Fitting an antibody to a DUF3343 protein

A surface that mixes oily side chains with charged ones poses a chemical problem: a binder has to cover the former without stranding the latter away from water. The target here, a DUF3343 domain-containing protein from Clostridiaceae, offers such a mix, with phenylalanines, methionines and prolines among lysines and an arginine. The binder is an antibody Fv. All structures and outcomes below come from computation, and none from measurement.

The target: MEEFYLLTFKNTHDAIGCEKLLKEKKLMLQIMPTPTSMTKSCGISIKVSKESIEEIKALINRNELSVKVIYLYIERQFTVINIDK

The starting design: VH: DVQLQESGPSLVKPSQTLSLTCSVTGDYDPDQVFSWIRKFPGNRLEYMGYVFDDRFPVYNPSLKSRISITRDTSKNQYYLDLNSVTTEDTATYYCANDDGEYWGQGTLVTVSA VL: DIVLTQSPATLSVTPGNSVSLSCRASQSVEEYLHWYQQKSHESPRLLIKFATELVSGIPSRFSGSGSGTDFTLSINSVETEDFGMYFCQQVYAMPFTFGGGTKLEIK

Structure prediction before any mutation:
């Protein structure tokens, strides 16, 4: 039942920019520490709801957000989600 | 610095639940996750899992129905429960932080009738 | 599961000589590979993280190289304190599997 997406970033600038844009669009988010196994560079990640993911993917495709990896948390696993280039 | 120490029984009978505690002391980042890893006889290491944000377990799929990892933040302790053990679960059990820089000393658990 | 194959299984070396230990992954793990040393009756000790990053406090005679599927741990001028087991671990995808290890014997 506990399904969500975790957004990770290559640097802090991209993470802060994502937080700002999602807040401006009134999308629910939670700042999370990133496990070091998910990235060697940025310790900030953003948890977002399942309901927001399609709008977030659209923002990424329009280059309004820079996200390194999207993980889906489902069935006690983090699974990498493919995003189009 | 950070110190980790595993504790629990050294002998468990088949079909029972193996329960271990990892105690974390020292100056550590409370947002770190801590993992359970075990080493079998013959030097094979197996990553078991962790709990993210105290609420979201991340388990090795080979253990998924048998494993439970939980955290008590007020005590800085992490707990491993492994159900329905067999002799194949005999191993040295370690806790470690998520980048692998700090490990506990390990505790040998033998599963034997 | 991503399989990590370490070779050789055992490596005998005279102190002062240099060695290289191999770890090969069944699929790309990018740079998400760690190297550990484990001596008898001790816990694993992280040497190299993310394929090439030497951990603070580890002697500079240790180095890591590679990416993708082929990785190497190198020890220049092996010292008697270096004998023991060496393991690679991928942290690219759960479960974070380990290699079978290489035993370094000093002779």

Numbering is sequential along each chain. Binder residues carry a VH or VL label, and unlabelled residues belong to the target. Each round edits the working design, the best so far, and is compared with it.

The first round changes VH tyrosine 59 to valine, VH aspartate 98 to serine and VL phenylalanine 50 to glutamate, and is predicted to be unfavorable for binding. VH Val59 keeps the backbone hydrogen bond to Arg76 but loses the one to Gln77. VH Ser98 still bonds to Thr36, though no longer to its backbone. VL Glu50 gives up the ring's contact with Lys40 and forms no salt bridge in return.

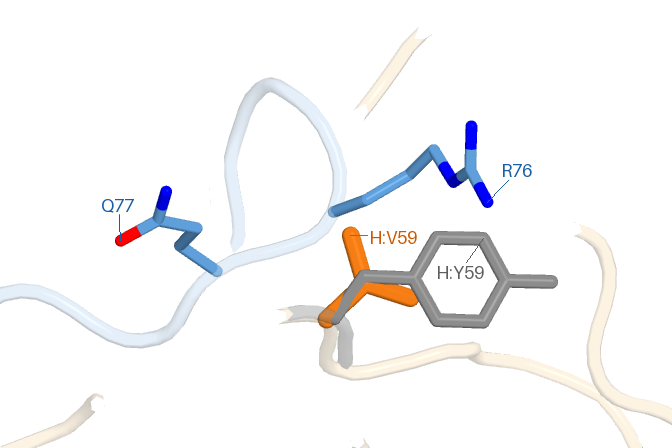
VH tyrosine 59 to valine, with the old side chain gray, the new one orange, and the target's Arg76 and Gln77 blue. Dashes in these pictures mark polar contacts in a single prediction; the description keeps to bonds found in a majority of the models.

With VH phenylalanine 56 to tyrosine and VH aspartate 98 to alanine, predicted binding weakens. The new hydroxyl in CDR-H2 hydrogen-bonds to Lys47, but alanine in CDR-H3 cannot reproduce the aspartate's bonds to Thr36. That loss may outweigh the gain.

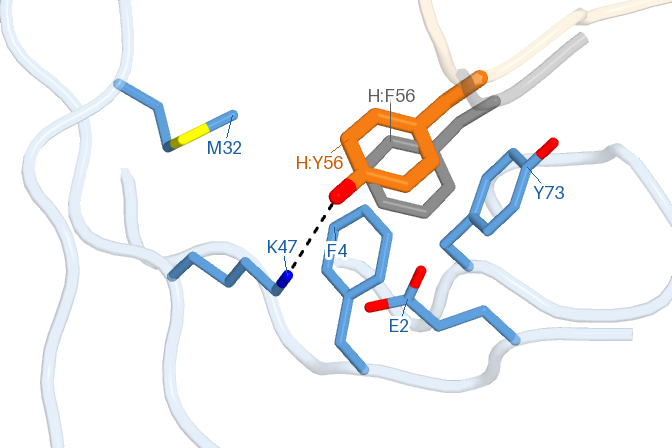
VH phenylalanine 56 to tyrosine, with Glu2, Phe4, Met32, Lys47 and Tyr73.

The binder bearing VH proline 57 to tyrosine, VH aspartate 98 to methionine and VL valine 91 to leucine is expected to engage the target far less tightly than the working design. No reliable complex emerges, so the cause is uncertain. All the replacements are bulkier, and they remove both a proline resting on Arg76 and the carboxylate serving Thr36.

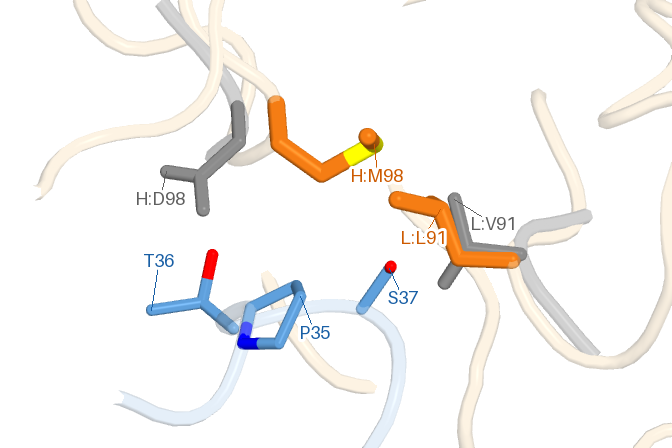
VH aspartate 98 to methionine and VL valine 91 to leucine, laid onto the earlier pose near Pro35, Thr36 and Ser37.

Next come VH aspartate 53 to valine, VH proline 57 to valine and VH aspartate 99 to glutamate: probably a large impairment. The original residues touch Met32, Arg76 and Thr36 respectively, while the variant's placement is too uncertain to read. Losing proline again may loosen CDR-H2.

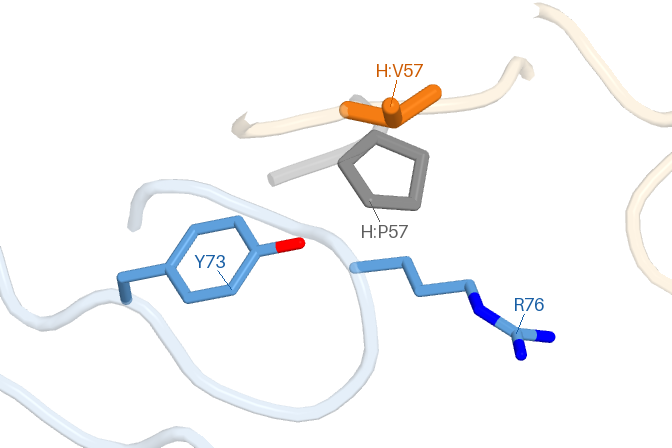
VH proline 57 to valine, laid onto the earlier pose beside Tyr73 and Arg76.

Changing VH tyrosine 50 to phenylalanine and VL glutamate 53 to glutamine is unfavorable for modelled binding. VH Tyr50 only grazes the target, and phenylalanine makes no lasting contact. The clearer loss is in CDR-L2, where neutral glutamine cannot maintain the salt bridge to Lys40.

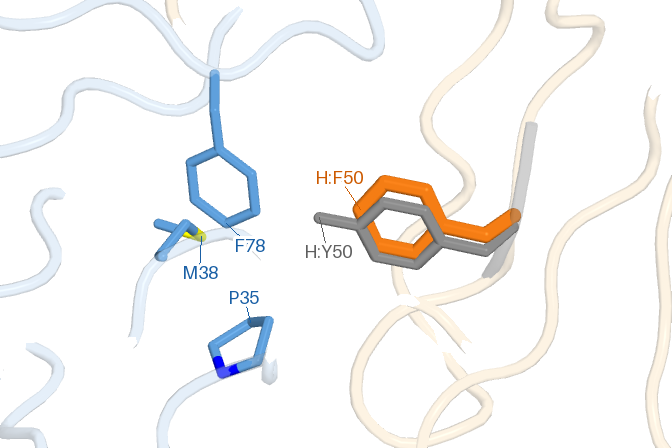
VH tyrosine 50 to phenylalanine, with Pro35, Met38 and Phe78.

With VH arginine 55 to phenylalanine and VH phenylalanine 56 to valine, predicted binding weakens sharply, and the binder finds no convincing position. Removing the arginine should relieve repulsion from Lys47, but valine is probably too small to replace a ring lying against Glu2, Phe4, Lys47 and Tyr73.

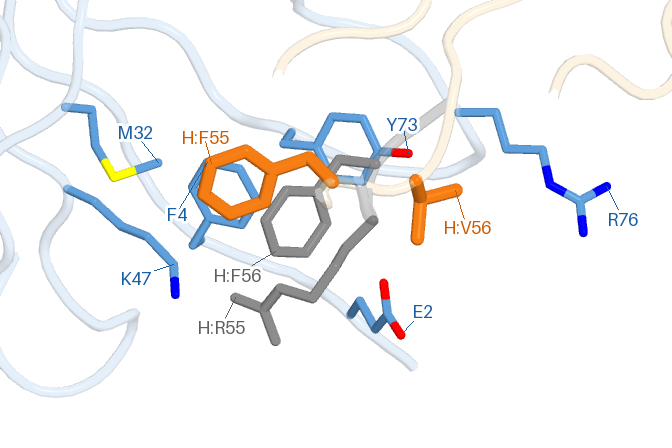
VH arginine 55 to phenylalanine and phenylalanine 56 to valine, laid onto the earlier pose near Phe4, Lys47 and Tyr73.

The binder bearing VH phenylalanine 52 to tryptophan, VL alanine 93 to leucine and VL proline 95 to arginine is predicted to engage the target more tightly. Tryptophan keeps the hydrophobic contacts with Phe4, Leu6, Met32, Pro35 and Phe78, and adds a hydrogen bond to the Pro33 backbone, something its ring NH allows. In CDR-L3, VL Arg95 now bonds to Gln77 and VL Leu93 brushes Val80. The pose shifts, bringing VL Phe50 and VL Val91 against Met38. The credit cannot be divided, and all three edits enter the working design.

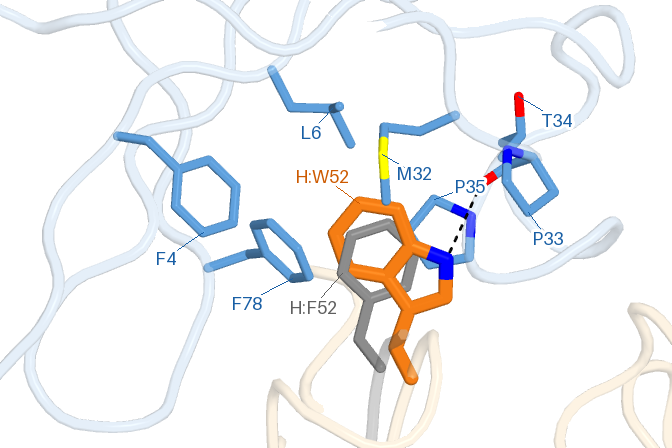
VH phenylalanine 52 to tryptophan, among Phe4, Leu6, Met32, Pro33, Pro35 and Phe78.

VH tyrosine 59 to arginine with VL tyrosine 92 to phenylalanine is a probable major setback. The arginine puts positive charge beside Arg76, and the backbone hydrogen bond there disappears as the binder shifts. Repulsion is a plausible cause, since VL position 92 makes only glancing contact either way.

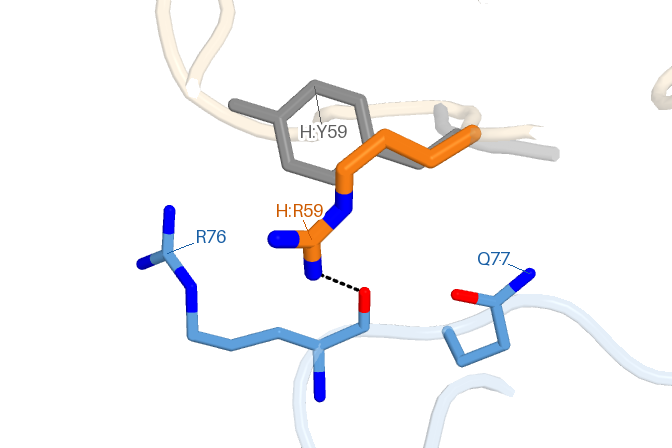
VH tyrosine 59 to arginine beside Arg76 and Gln77, with the old binder laid onto the new pose.

Changing VH glycine 100 to tyrosine and VL glutamate 53 to alanine is computed to be strongly unfavorable. The new ring reaches Ser37, but the Lys40 salt bridge is gone, and VL Tyr32 and VL Met94 leave Thr39. Replacing glycine may also strain CDR-H3.

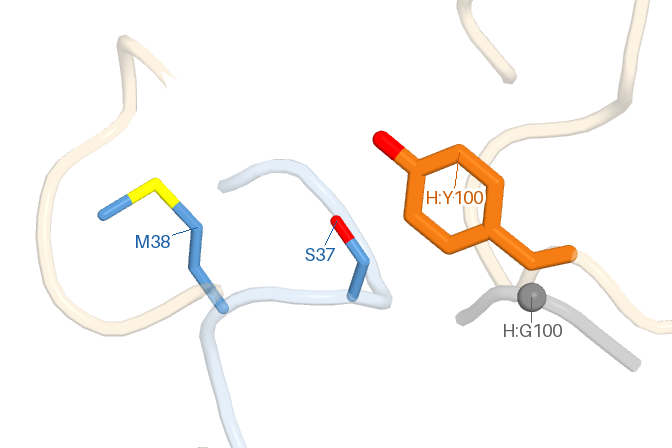
VH glycine 100 to tyrosine, with Ser37 and Met38.

With VH valine 33 to lysine, VL tyrosine 32 to leucine and VL phenylalanine 50 to glutamine, modelled binding weakens. VH position 33 stays marginal. VL Leu32 still touches Thr39 and Lys40 but has no hydroxyl for Lys68, while VL Gln50 bonds to Lys40 and lets go of Met38. The new bond apparently does not repay the lost rings.

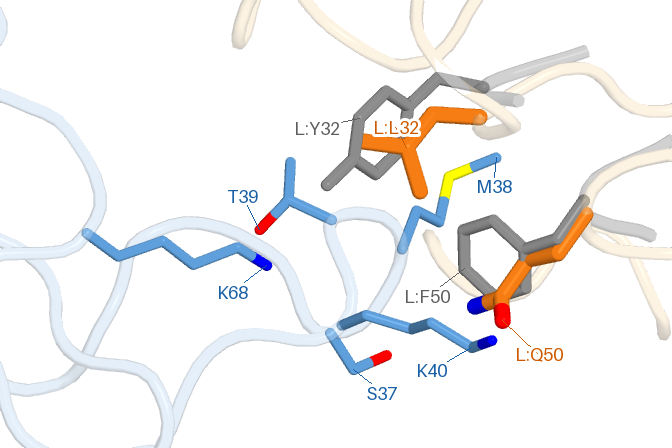
VL tyrosine 32 to leucine and phenylalanine 50 to glutamine, with Met38, Thr39, Lys40 and Lys68.

A binder bearing VH phenylalanine 56 to arginine, VH glycine 100 to aspartate and VL phenylalanine 96 to tyrosine is expected to hold the target far less tightly. It yields no trustworthy arrangement. The original residues border Phe4 and Tyr73 or Met38, so added charge and polarity may suit these oily neighbors poorly.

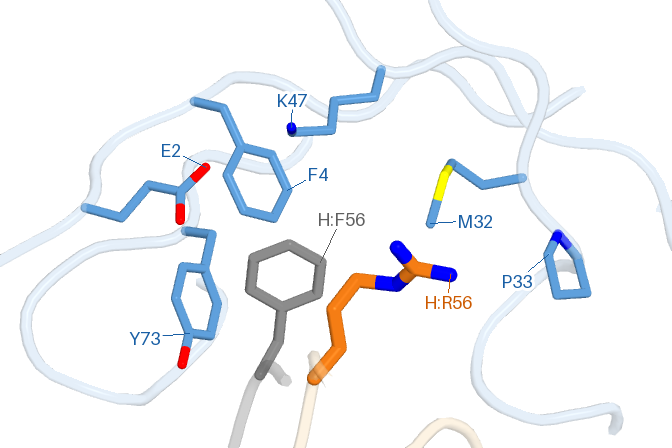
VH phenylalanine 56 to arginine, laid onto the earlier pose near Glu2, Phe4, Lys47 and Tyr73.

VH arginine 55 to aspartate with VL methionine 94 to alanine is likely a large impairment. The aspartate removes the like charge near Lys47 but never pairs with it. Alanine touches Met38 yet abandons Pro35, Thr39, Tyr71 and Phe78, probably leaving that hydrophobic patch underfilled.

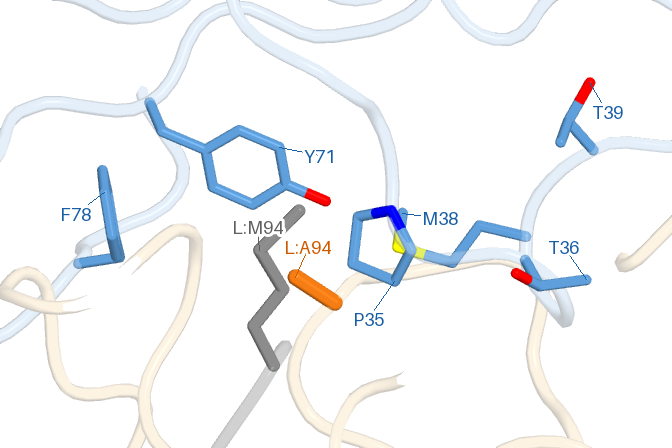
VL methionine 94 to alanine, with Pro35, Met38, Thr39, Tyr71 and Phe78.

Changing VH tyrosine 59 to phenylalanine and VL glutamate 53 to aspartate is predicted to be unfavorable. VH Phe59 keeps the backbone bond to Arg76 but no longer nestles against it. VL Asp53 retains the charge yet loses the Lys40 salt bridge, suggesting that reach matters too.

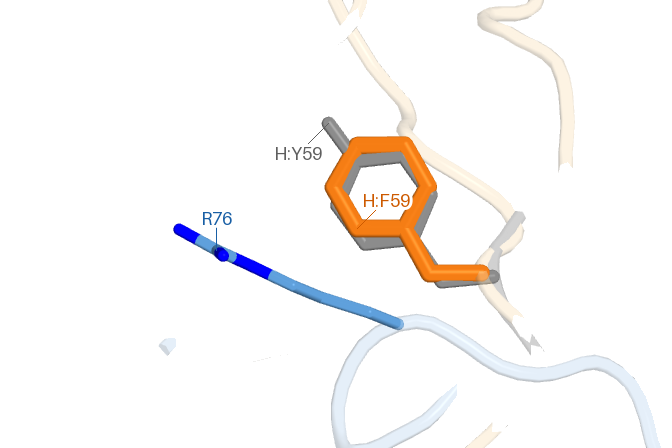
VH tyrosine 59 to phenylalanine, beside Arg76.

With VH tyrosine 50 to valine, VH aspartate 53 to phenylalanine and VL histidine 34 to methionine, computed binding weakens. The valine and methionine lose what were only faint contacts. VH Phe53 spreads from Met32 onto Pro33, while neighboring VH Trp52 loses Phe4, Met32 and its Pro33 hydrogen bond. The rings may be competing for space.

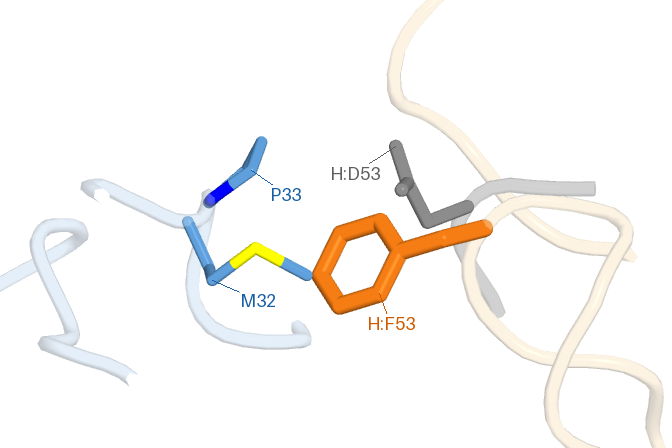
VH aspartate 53 to phenylalanine, with Met32 and Pro33.

The binder bearing VH valine 58 to isoleucine and VH aspartate 98 to asparagine is modelled as engaging less tightly. Isoleucine adds Tyr73 to its contact with Phe78. Asparagine, however, only skims Thr36 and Ser37, where aspartate rests on the first and bonds to the backbone of the second. A similar shape without the charge seems insufficient.

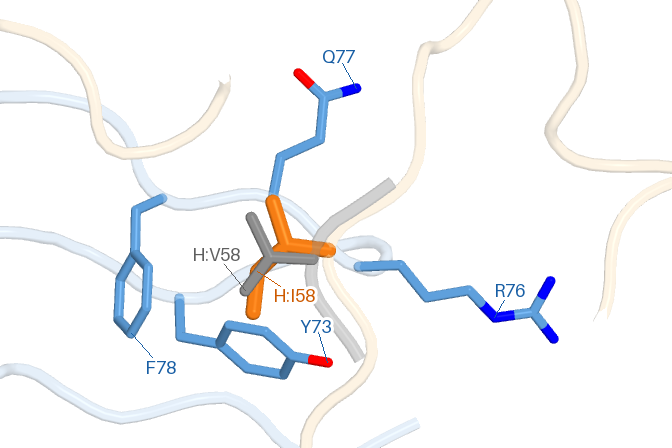
VH valine 58 to isoleucine, with Tyr73, Arg76, Gln77 and Phe78.

VH tyrosine 50 to threonine with VL tyrosine 92 to valine is a probable severe impairment, with no dependable binding mode. Both tyrosines sit at the fringe of the interface, so their contacts do not explain the result. They may support the antibody's own loops.

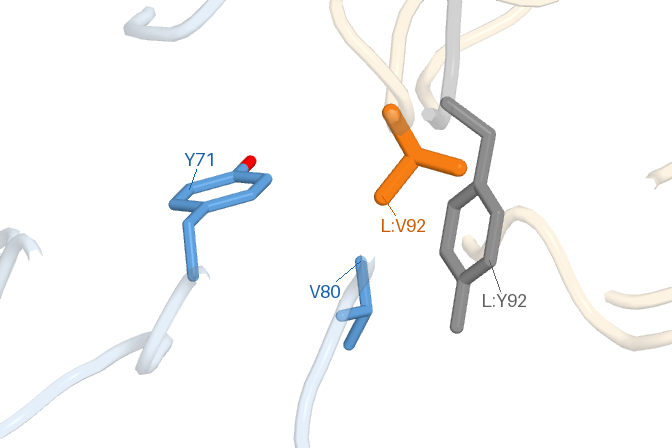
VL tyrosine 92 to valine, with Tyr71 and Val80.

Changing VL valine 91 to isoleucine and VL methionine 94 to leucine is favorable for predicted binding. Isoleucine stays on Met38, and leucine keeps Pro35, Thr39, Tyr71 and Phe78. With the partners unchanged, a snugger hydrophobic fit is one possible explanation. VL Glu31 also gains a salt bridge to Lys40, while VL Tyr32 leaves Thr39. Both edits join the working design.

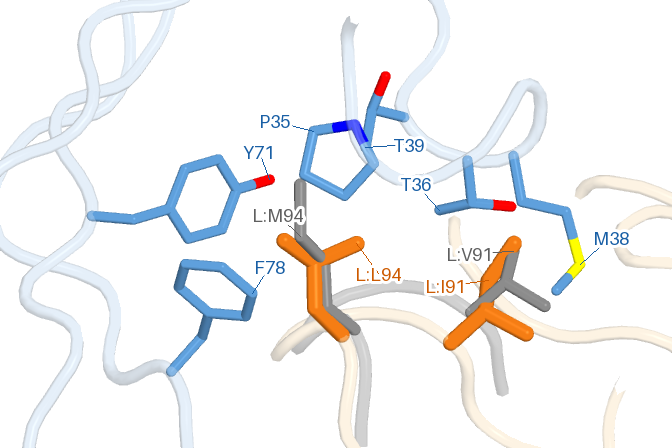
VL methionine 94 to leucine and valine 91 to isoleucine, with Pro35, Met38, Thr39, Tyr71 and Phe78.

With VL tyrosine 32 to lysine and VL isoleucine 91 back to valine, expected binding weakens. Valine still touches Met38, but the lysine lies against Thr39 instead of Lys40, perhaps repelled by the like charge.

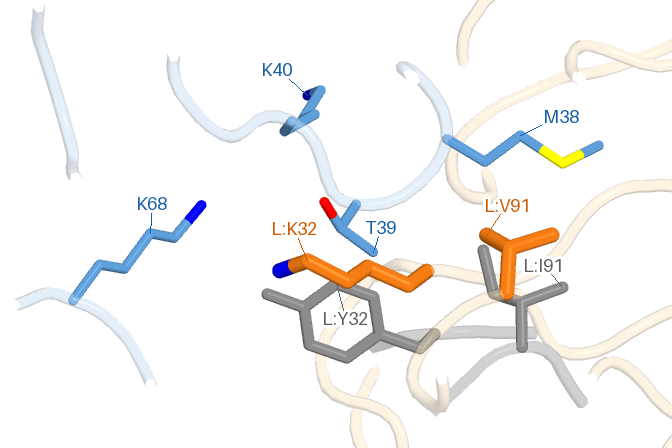
VL tyrosine 32 to lysine and isoleucine 91 to valine, with Met38, Thr39, Lys40 and Lys68.

The best design overall combines VH Trp52 with VL Ile91, VL Leu93, VL Leu94 and VL Arg95. Its interface is confidently modelled, and it is predicted to bind far better than the start.

The final design: VH: DVQLQESGPSLVKPSQTLSLTCSVTGDYDPDQVFSWIRKFPGNRLEYMGYVWDDRFPVYNPSLKSRISITRDTSKNQYYLDLNSVTTEDTATYYCANDDGEYWGQGTLVTVSA VL: DIVLTQSPATLSVTPGNSVSLSCRASQSVEEYLHWYQQKSHESPRLLIKFATELVSGIPSRFSGSGSGTDFTLSINSVETEDFGMYFCQQIYLLRFTFGGGTKLEIK

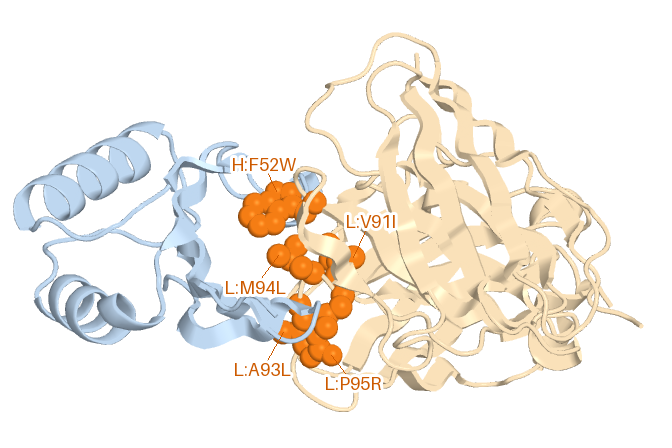
The final complex, target pale blue and binder pale orange, with side chains that differ from the start as orange spheres.

The predictions favor hydrophobic coverage supported by well-placed polar groups, though every round combines edits, so single-position preferences remain inferences. CDR-H2 does best with tryptophan at VH 52, spanning the patch around Phe4, Met32 and Phe78 while bonding to Pro33, and with VH Phe56, VH Pro57 and VH Tyr59 along Tyr73 and Arg76. CDR-L3 favors branched hydrophobic residues, at VL 91 for Met38 and at VL 94 for Pro35 and Tyr71, plus a long hydrogen-bond donor at VL 95 for Gln77. The Thr36 and Ser37 stretch appears to want aspartate at VH 98, and Lys40 is best served by glutamates at VL 31 and 53 with rings at VL 32 and 50.

The same predictions argue against new positive charge beside Arg76 or Lys40, shrinking VH Phe56 or VL Leu94, crowding VH Trp52, and replacing VH Gly100 or the tyrosines at VH 50 and VL 92.